# Nanobody mutations against a Morganellaceae tail fiber assembly protein

Target, a tail fiber assembly protein from Morganellaceae (possibly one domain): MQLNNFKRYEPENPPDEIKVQYFISEDGTDFYESFNSFTMKYKIGFDENDFVRTMSDDISAIYPDRLSIVDIETLPNDFDINEKWVYKNGKITRYKLTKNELIQQAEQNKFLLMDSANIVINPLQEAVDLDIANEDKKIKLTEWRKYRVLLNRVDVSTALDIEWPQKPV

Starting nanobody, numbered sequentially: QVQLQESGGGLVQPGGSLRLSCAASGSTSYIYVRGWYRQAPGKQRELVAAIPKFGGPNYADSVKGRFTISRDNAKNTVYLQMNSLKPEDTAVYYCTAIDLSEKTQYWGQGTQVTVSS

The two are predicted to dock like this:
């Protein structure tokens, strides 16, 4: 069973004085009236971009606004609602990042590693510049500056199999 | 089918407090709204409070700020905390459950609340 693109609506004659949220599918089916049509074990809500947003064995536990709802008998063994999944053609699969998204993710990681390196290097450099650093601090400064140089040279445009330099101890 | 059982009614002085409980049993999976109505002698049954599965609780204007509806899903029970009770709150209190899929409303047998000076 699948009902698409639920939206909020007000039925012509609501059954009582209690304020309840109502939802109607694209084909004109009321969400509550549809409950007995969802007979498979799992109920999946997915959005306009096919991303899985919710899953329950109880249809009444799903908030359907701006979702399509489908039932399915089985989930992937490693299914985790907190990860990115796509529903398409009766199957739930992991979302694959595009090349550009992988590059952007790598650029963010490089930025965070550079910032972390600067947090370590800056006070060590000040201690050396003021001639108050011991030998252990001088060695540590040299190791972290080498790391920062290698890190800055990392080319993230390959998107995959990026070799990150190993952090100093 | 759904069976509802109220408890916690009784006699209380004005300004007092009571807590009503409503346990549900049976086929409760599709119950979307739980709530309380009351009926005073010679009056029509009126909504007191209701809690839908999604959205916030609903209260009658006459009880806002004094009554609080809450639920315990593990016990399949809803509660009505009634504070600052007035003689006007004297009524039989009925719990209710609404299945919006079947368009069916279930009722308990009621519990008497009496507020007298």
């Amino acid at each position: 069973m699948q009902l698409n693109n639920f939206k909020r609506y007000e039925p012509e004659n609501p059954p009582d004085e209690i304020k309840v949220q109502y939802f109607i599918s694209e084909d004109g089916t009321d969400f509550y009236e549809s409950f007995n049509s969802f007979t498979m074990k799992y109920k999946i809500g997915f959005d306009e971009n096919d991303f899985v947003r919710t899953m329950s064995d109880d249809i009444s536990a799903i908030y359907p606004d701006r979702l399509s709802i489908v039932d399915i008998e089985t989930l992937p063994n490693d299914f985790d609602i907190n990860e990115k999944w796509v529903y398409k053609n009766g199957k739930i699969t992991r979302y694959k990042l595009t090349k550009n998204e992988l590059i952007q993710q790598a650029e963010q990681n490089k930025f965070l590693l550079m910032d972390s390196a600067n947090i370590v290097i800056n006070p060590l450099q000040e201690a050396v510049d003021l001639d108050i650093a011991n030998e252990d601090k001088k060695i540590k400064l040299t190791e972290w500056r080498k790391y920062r140089v290698l890190l800055n040279r990392v080319d993230v445009s390959t998107a995959l199999d990026i070799e990150w330099p190993q952090k100093p101890v | 089918q759904v069976q509802l059982q109220e408890s916690g009614g009784g006699l209380v002085q004005p300004g007092g407090s009571l807590r009503l409980s409503c346990a549900a049993s049976g086929s409760t999976s599709y119950i979307y709204v739980r709530g309380w109505y009351r009926q005073a002698p010679g009056k029509q049954r009126e909504l007191v409070a209701a809690i839908p599965k999604f959205g916030g609780p609903n209260y009658a204007d006459s009880v806002k700020g004094r009554f609080t509806i809450s639920r315990d899903n593990a016990k399949n029970t809803v509660y009505l905390q009634m504070n600052s009770l007035k003689p006007e709150d004297t009524a039989v209190y009925y719990c209710t459950a609404i299945d919006l899929s079947e368009k069916t409303q279930y009722w308990g047998q009621g519990t008497q609340v009496t507020v007298s000076s």

All structures and binding effects here were model predictions, and experiments might show otherwise.

## Trial 1: K53R, N58Y, I98A

In the nanobody's CDR2, Lys53 hydrogen-bonded to target Ser60, and Asn58 to the backbone of target Lys19. In CDR3, Ile98 grazed target Ile18. The predicted effect of the mutations was much weaker binding than that of the parent, the best design so far. The variant could not be placed reliably, and no single mutation could be blamed.

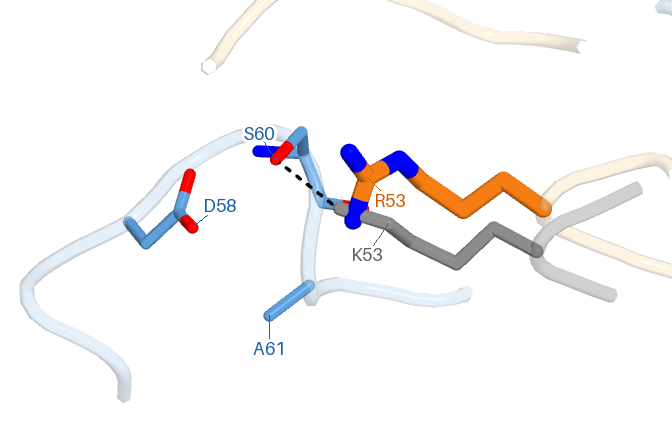
K53R near target Asp58, Ser60 and Ala61, with the old side chain gray, the new one orange and target residues blue. Only one of the repeated predictions is pictured each time, with dashes for its possible hydrogen bonds; the description keeps to bonds found in a majority of the models.

## Trial 2: Y30N, V33F, K103N

In CDR1, Tyr30 lay against target Phe35, Ile59 and Ser60, and Val33 against target Ile18. CDR3's Lys103 formed a salt bridge with target Glu33. The modelled interface became far less stable, with no dependable pose. Losing a ring, losing a charge or crowding Ile18 could each have contributed.

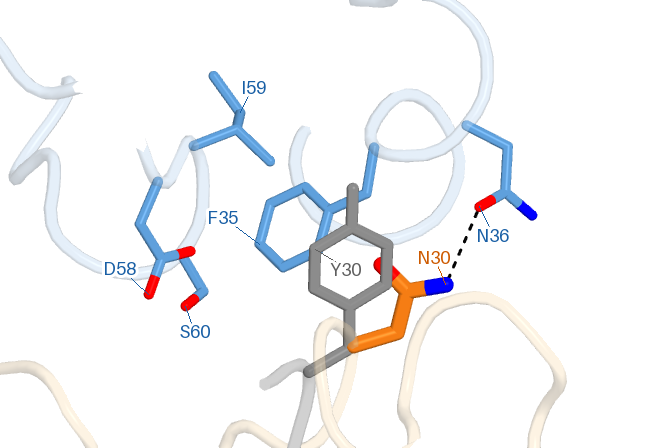
Y30N near target Phe35, Ile59 and Ser60.

## Trial 3: Y30W, S101L, E102D

Besides Tyr30, this trial changed CDR3's Ser101 and Glu102, which hydrogen-bonded to the target's Tyr32 backbone and Asn36, respectively. Predicted binding showed a large loss relative to the parent. The pose was uncertain. Leucine has no hydroxyl and aspartate has a shorter reach, so both bonds may have suffered.

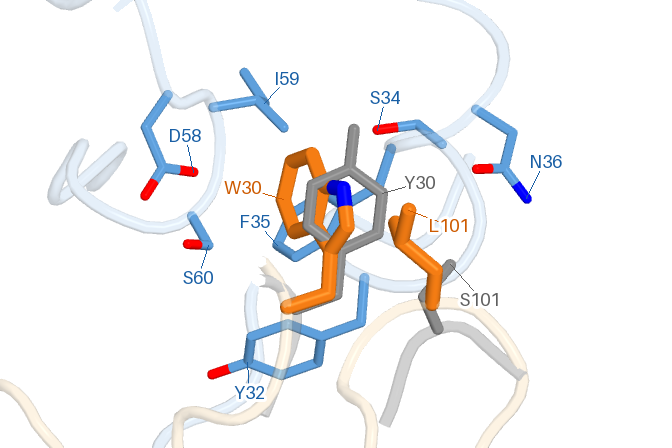
Y30W and S101L overlaid on the parent's pose, near target Tyr32, Phe35 and Ile59.

## Trial 4: F54W

CDR2's Phe54 rested on target Ile62 and Tyr63. With tryptophan, binding was predicted to be about as strong as before, and the parent was kept. Trp54 retained those contacts and reached target Phe23 and Phe31, suggesting room for a larger ring but little reward for it alone.

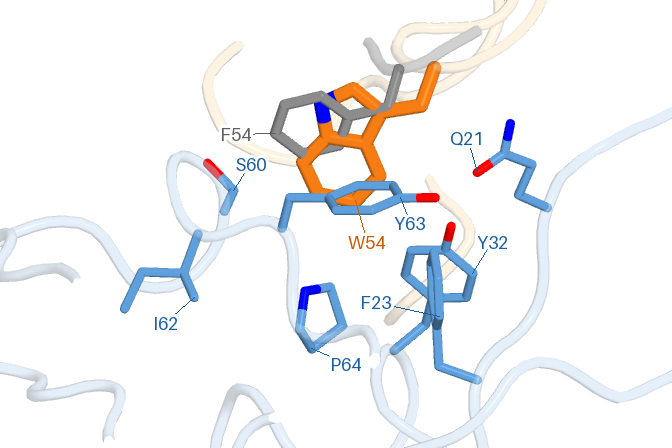
F54W near target Phe23, Ile62 and Tyr63.

## Trial 5: Y30F, I98S, L100F

Tyr30 and Ile98 changed alongside CDR3's Leu100, which leaned on target Tyr32. The computed interface was much less stable. No trustworthy pose emerged to show which mutation mattered.

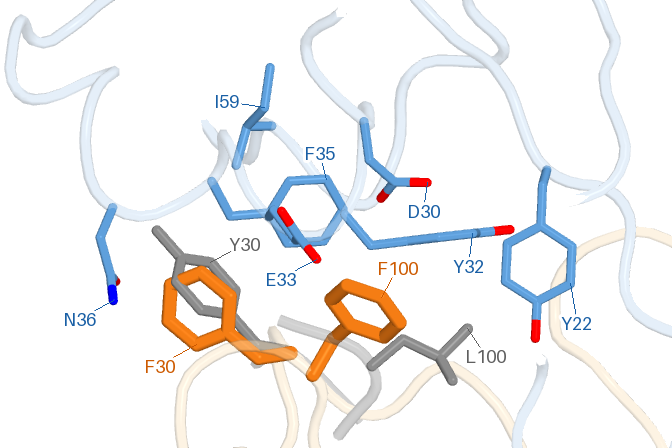
L100F and Y30F near target Tyr22, Tyr32 and Phe35.

## Trial 6: L100F

This trial isolated the mutation of Leu100, the neighbor of target Tyr32. Predicted binding fell below the parent's, and the binding mode was unresolved. A rigid ring may have fitted here less well than branched leucine, which could explain part of trial 5's loss.

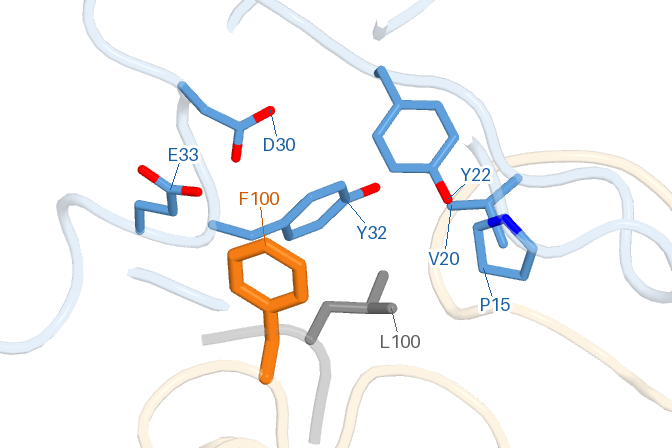
L100F near target Tyr22, Tyr32 and Glu33.

## Trial 7: Y30F

Tyr30, against target Phe35, Ile59 and Ser60, lost only its hydroxyl. Binding was predicted to be neither stronger nor weaker, so the parent stayed. Phe30 still touched Phe35 and Ile59, though not Ser60, suggesting that the hydroxyl was dispensable on this hydrophobic patch.

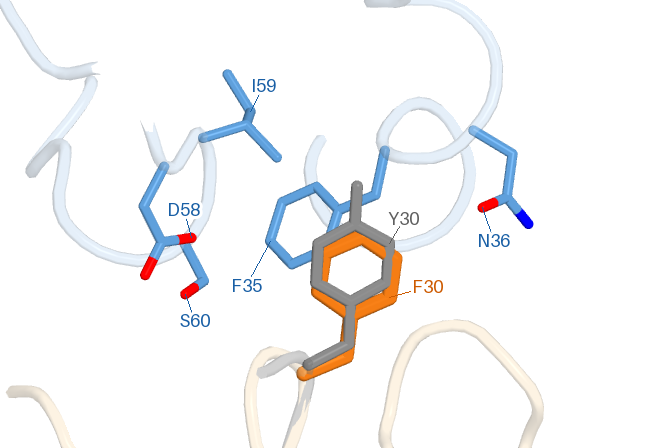
Y30F near target Phe35, Ile59 and Ser60.

## Trial 8: S29T, P52Y, N58G

CDR1's Ser29 made a backbone hydrogen bond to target Ser60. CDR2's Pro52 skimmed target Lys19, which Asn58 both touched and hydrogen-bonded. The predicted interface was less stable. Thr29 kept its bond and Tyr52 took over the Lys19 interactions, but Gly58 made no lasting contact and nanobody Ala50 lost target Ile18. Tyr52 apparently did not compensate.

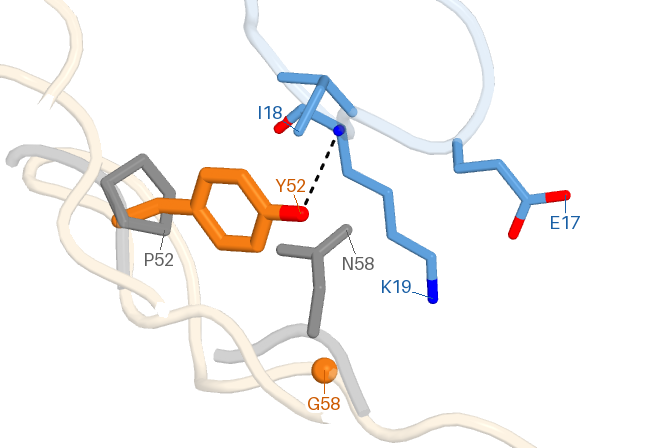
P52Y and N58G near target Glu17, Ile18 and Lys19.

## Trial 9: A50T

CDR2's Ala50 sat against target Ile18. Predicted binding for the threonine variant was on a par with the parent, which was retained. The pose changed, however, leaving Thr50 brushing target Asn109 and Leu112. The tie therefore did not show that threonine fitted beside Ile18.

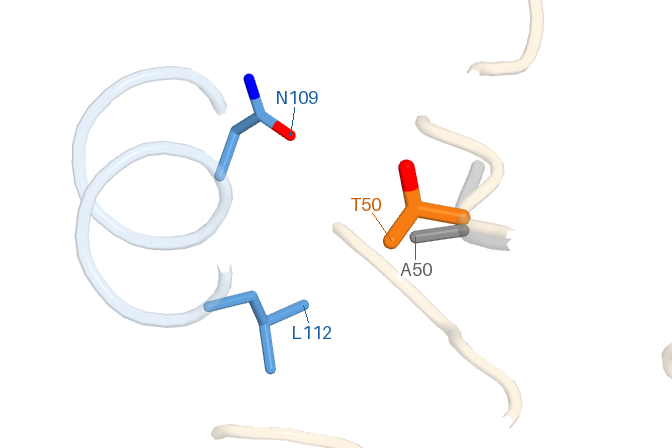
A50T near target Asn109 and Leu112, with the parent overlaid on the variant's pose.

## Trial 10: F54Y

Phe54, on target Ile62 and Tyr63, gained a hydroxyl. The predicted effect was weaker binding. Tyr54 touched target Gln21 and Tyr63 but lost Ile62. Since tryptophan had been tolerated, the hydroxyl's polarity or placement seemed a likelier cause than size.

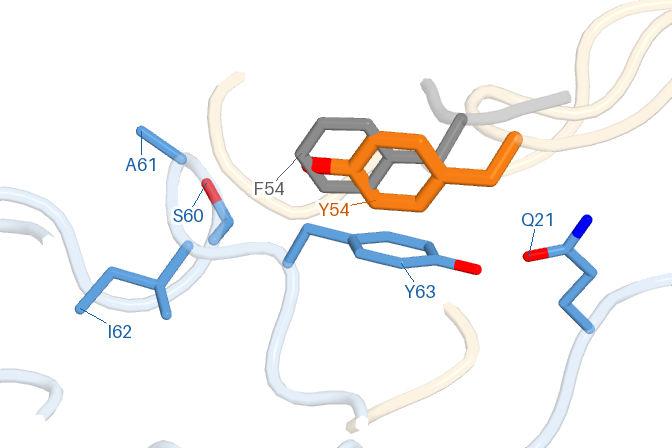
F54Y near target Gln21, Ile62 and Tyr63.

## Trial 11: Y32E

The nanobody's CDR1 Tyr32 contacted target Val20 and Tyr32, hydrogen-bonding to the latter. With glutamate, the modelled interface was far less stable, and no reliable pose was found. A charge was probably costly to bury against these largely nonpolar neighbors.

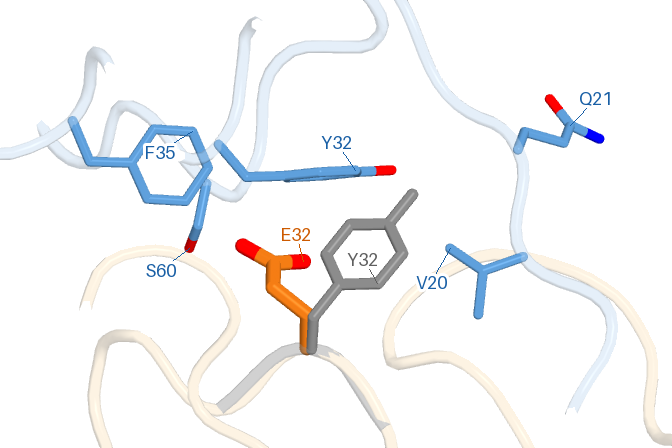
Y32E overlaid on the parent's pose, near target Val20, Tyr32 and Phe35.

## Trial 12: N58Y

Asn58, hydrogen-bonded to the target's Lys19 backbone, was now mutated alone. Computed binding showed a loss relative to the parent. The nanobody adopted another pose, with Tyr58 against target Leu113 and hydrogen-bonded to target Lys167. The bulky ring perhaps could not reproduce the amide's backbone bond.

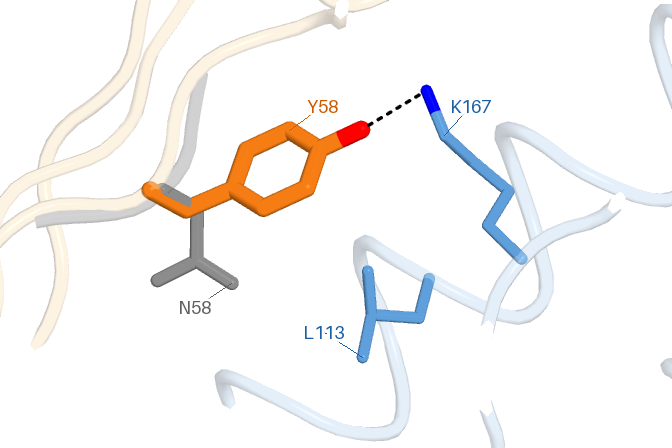
N58Y near target Leu113 and Lys167, with the parent overlaid on the variant's pose.

## Trial 13: Y32W, F54W, N58V

These mutations replaced nanobody Tyr32, Phe54 and Asn58, which met target Tyr32, Tyr63 and Lys19, respectively. Binding was predicted to be much weaker, with no credible placement. F54W alone had been neutral, so suspicion fell on the bulk of Trp32 or the loss of the amide at 58.

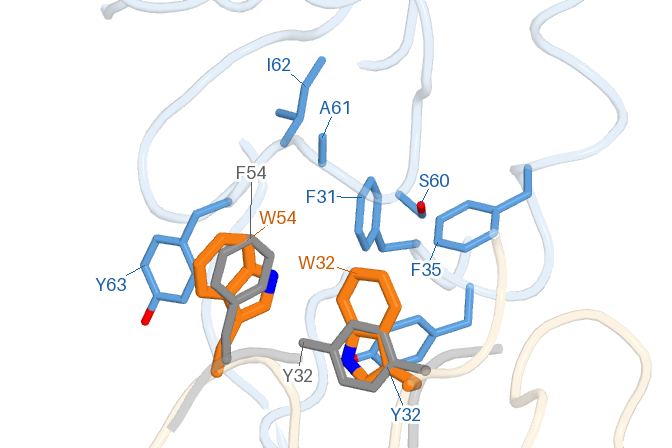
Y32W and F54W near target Tyr32, Phe35, Ile62 and Tyr63.

## Trial 14: S29R, F54V, S101I

Ser29 bonded to target Ser60, Phe54 covered target Ile62 and Tyr63, and Ser101 bonded to the target's Tyr32 backbone. The predicted interface lost much of its stability, and the pose was undetermined. Valine may have been too small to replace the ring, but no mutation was isolated.

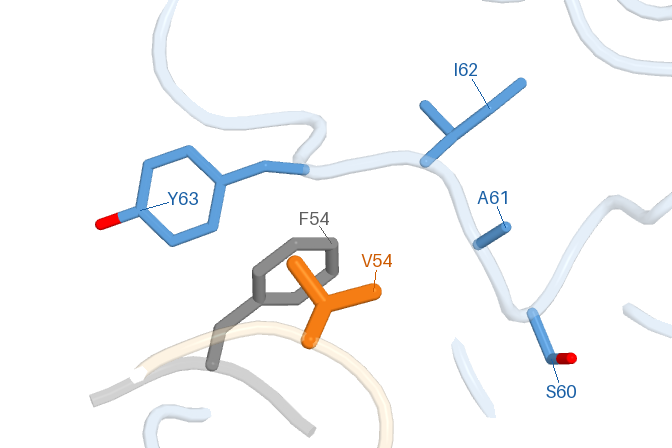
F54V near target Ile62 and Tyr63.

## Trial 15: Y30R, V33D, I98A

Tyr30 lay on the target's Phe35 and Ile59, while Val33 and, faintly, Ile98 touched target Ile18. Modelled binding fell far short of the parent's. No convincing pose remained, possibly because charges had been introduced at hydrophobic contacts.

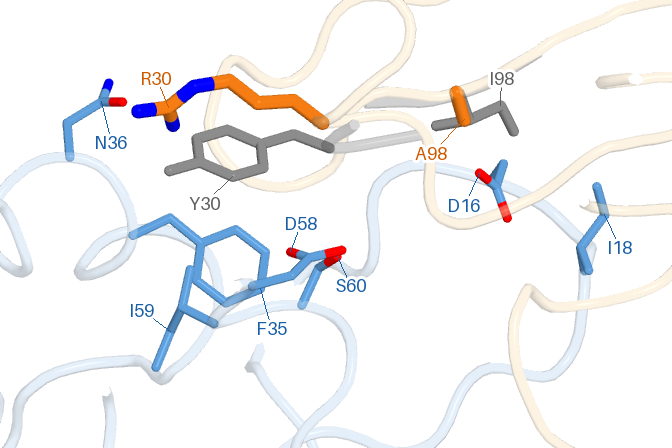
Y30R and I98A overlaid on the parent's pose, near target Ile18, Phe35 and Ile59.

## Trial 16: F54W, G55P, N58Q

In CDR2, Phe54 rested on target Ile62 and Tyr63, Gly55 grazed target Gln21, and Asn58 bonded to target Lys19. The predicted effect was stronger binding, and this variant became the parent.

Trp54 kept the ring's contacts, touched Gln21 and formed a backbone-to-backbone hydrogen bond with it. Pro55 settled against target Val20 and Gln21, while Gln58 preserved the Lys19 interactions. Elsewhere, nanobody Pro52 gained target Ile18, nanobody Ile98 and Gln105 engaged target Asp16, and Ser29 lost its bond. Proline may have stiffened the loop in a useful shape, although the gain could only be credited to the combination.

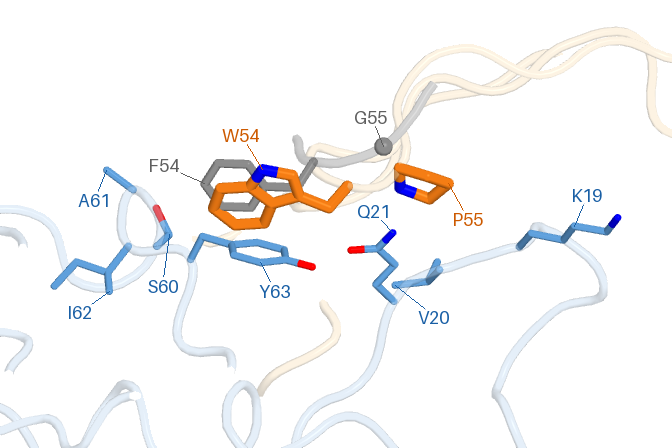
F54W and G55P near target Val20, Gln21, Ile62 and Tyr63.

## Trial 17: K103R

Lys103 lay against target Glu33 and formed a salt bridge with it. With arginine, the computed interface was more stable, and the mutation was carried forward. Arg103 kept the bridge and added a hydrogen bond to the backbone of target Asn13, plausibly because its broad guanidinium group could serve both partners.

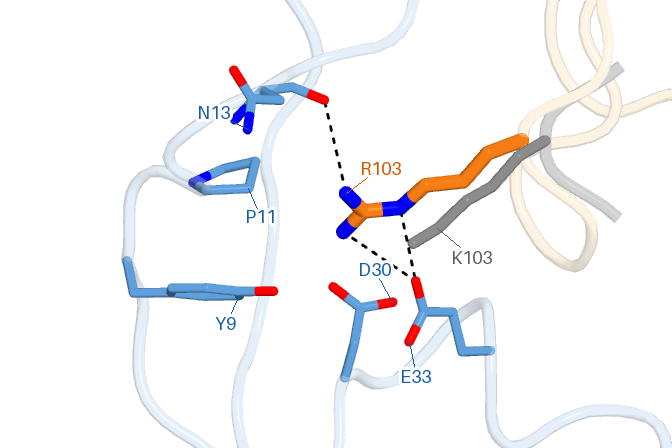
K103R near target Asn13 and Glu33.

## Trial 18: Y30F, Y32L, R103K

In this parent, nanobody Tyr30 touched target Phe35, nanobody Tyr32 touched target Tyr32 and Ser60, and Arg103 linked target Asn13 and Glu33. Predicted binding showed a gain over the parent, and all three mutations were kept.

Phe30 contacted target Phe35, Ile59 and Ser60, and Leu32 added Phe35 to the old residue's contacts. Lys103 retained the salt bridge without the Asn13 bond, and Ser101 lost its hydrogen bond. Because R103K reversed an earlier gain, closer nonpolar packing by CDR1 was the likelier source of improvement, though Y32L was never tested alone.

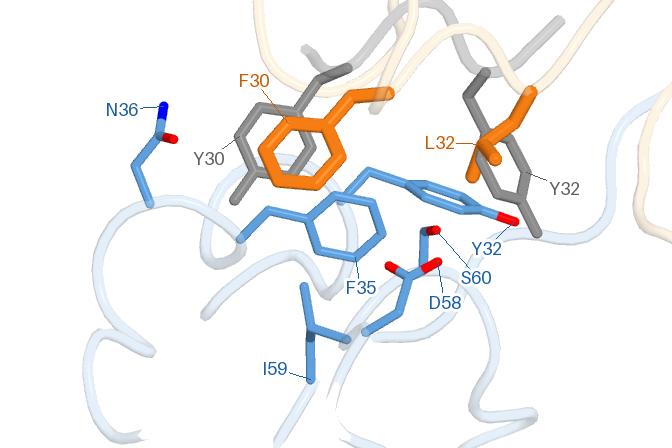
Y30F and Y32L near target Tyr32, Phe35, Ile59 and Ser60.

## What the predictions favored

The best design came from trial 18 and carried Y30F, Y32L, F54W, G55P and N58Q. It had a confidently modelled interface and was predicted to bind far better than the start.

Final nanobody: QVQLQESGGGLVQPGGSLRLSCAASGSTSFILVRGWYRQAPGKQRELVAAIPKWPGPQYADSVKGRFTISRDNAKNTVYLQMNSLKPEDTAVYYCTAIDLSEKTQYWGQGTQVTVSS

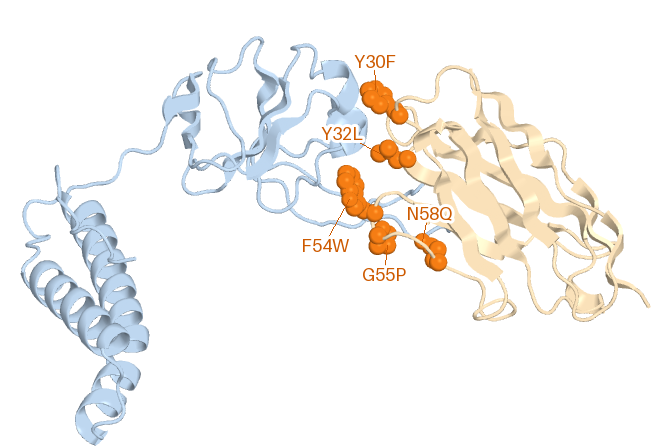
The final complex, with the target pale blue, the nanobody pale orange and side chains that differ from the start as orange spheres.

The predictions favored nonpolar cover for the target's helical Tyr32, Phe35 and Ile59, supplied by nanobody Phe30, Leu32 and Leu100. Target Ile62 and Tyr63 suited phenylalanine or tryptophan at 54. Along the target loop from Asp16 to Gln21, the best design surrounded Ile18 with nanobody Val33, Leu47, Ala50 and Pro52, laid Pro55 against Val20, and offered an amide at 58 to the Lys19 backbone.

Target Glu33 was met by a positive side chain at 103, with arginine ahead in the only direct comparison. Nanobody Lys53, Glu102, and Tyr37 with Gln105 hydrogen-bonded to target Ser60, Asn36 and Asp16, respectively, though none was tested singly.

The predictions disfavored glutamate at nanobody position 32, tyrosine at 54 or 58, and phenylalanine at 100. Charges at 30 or 33 and bulky hydrophobes at 101 also looked unfavorable, but only on evidence from combined mutations.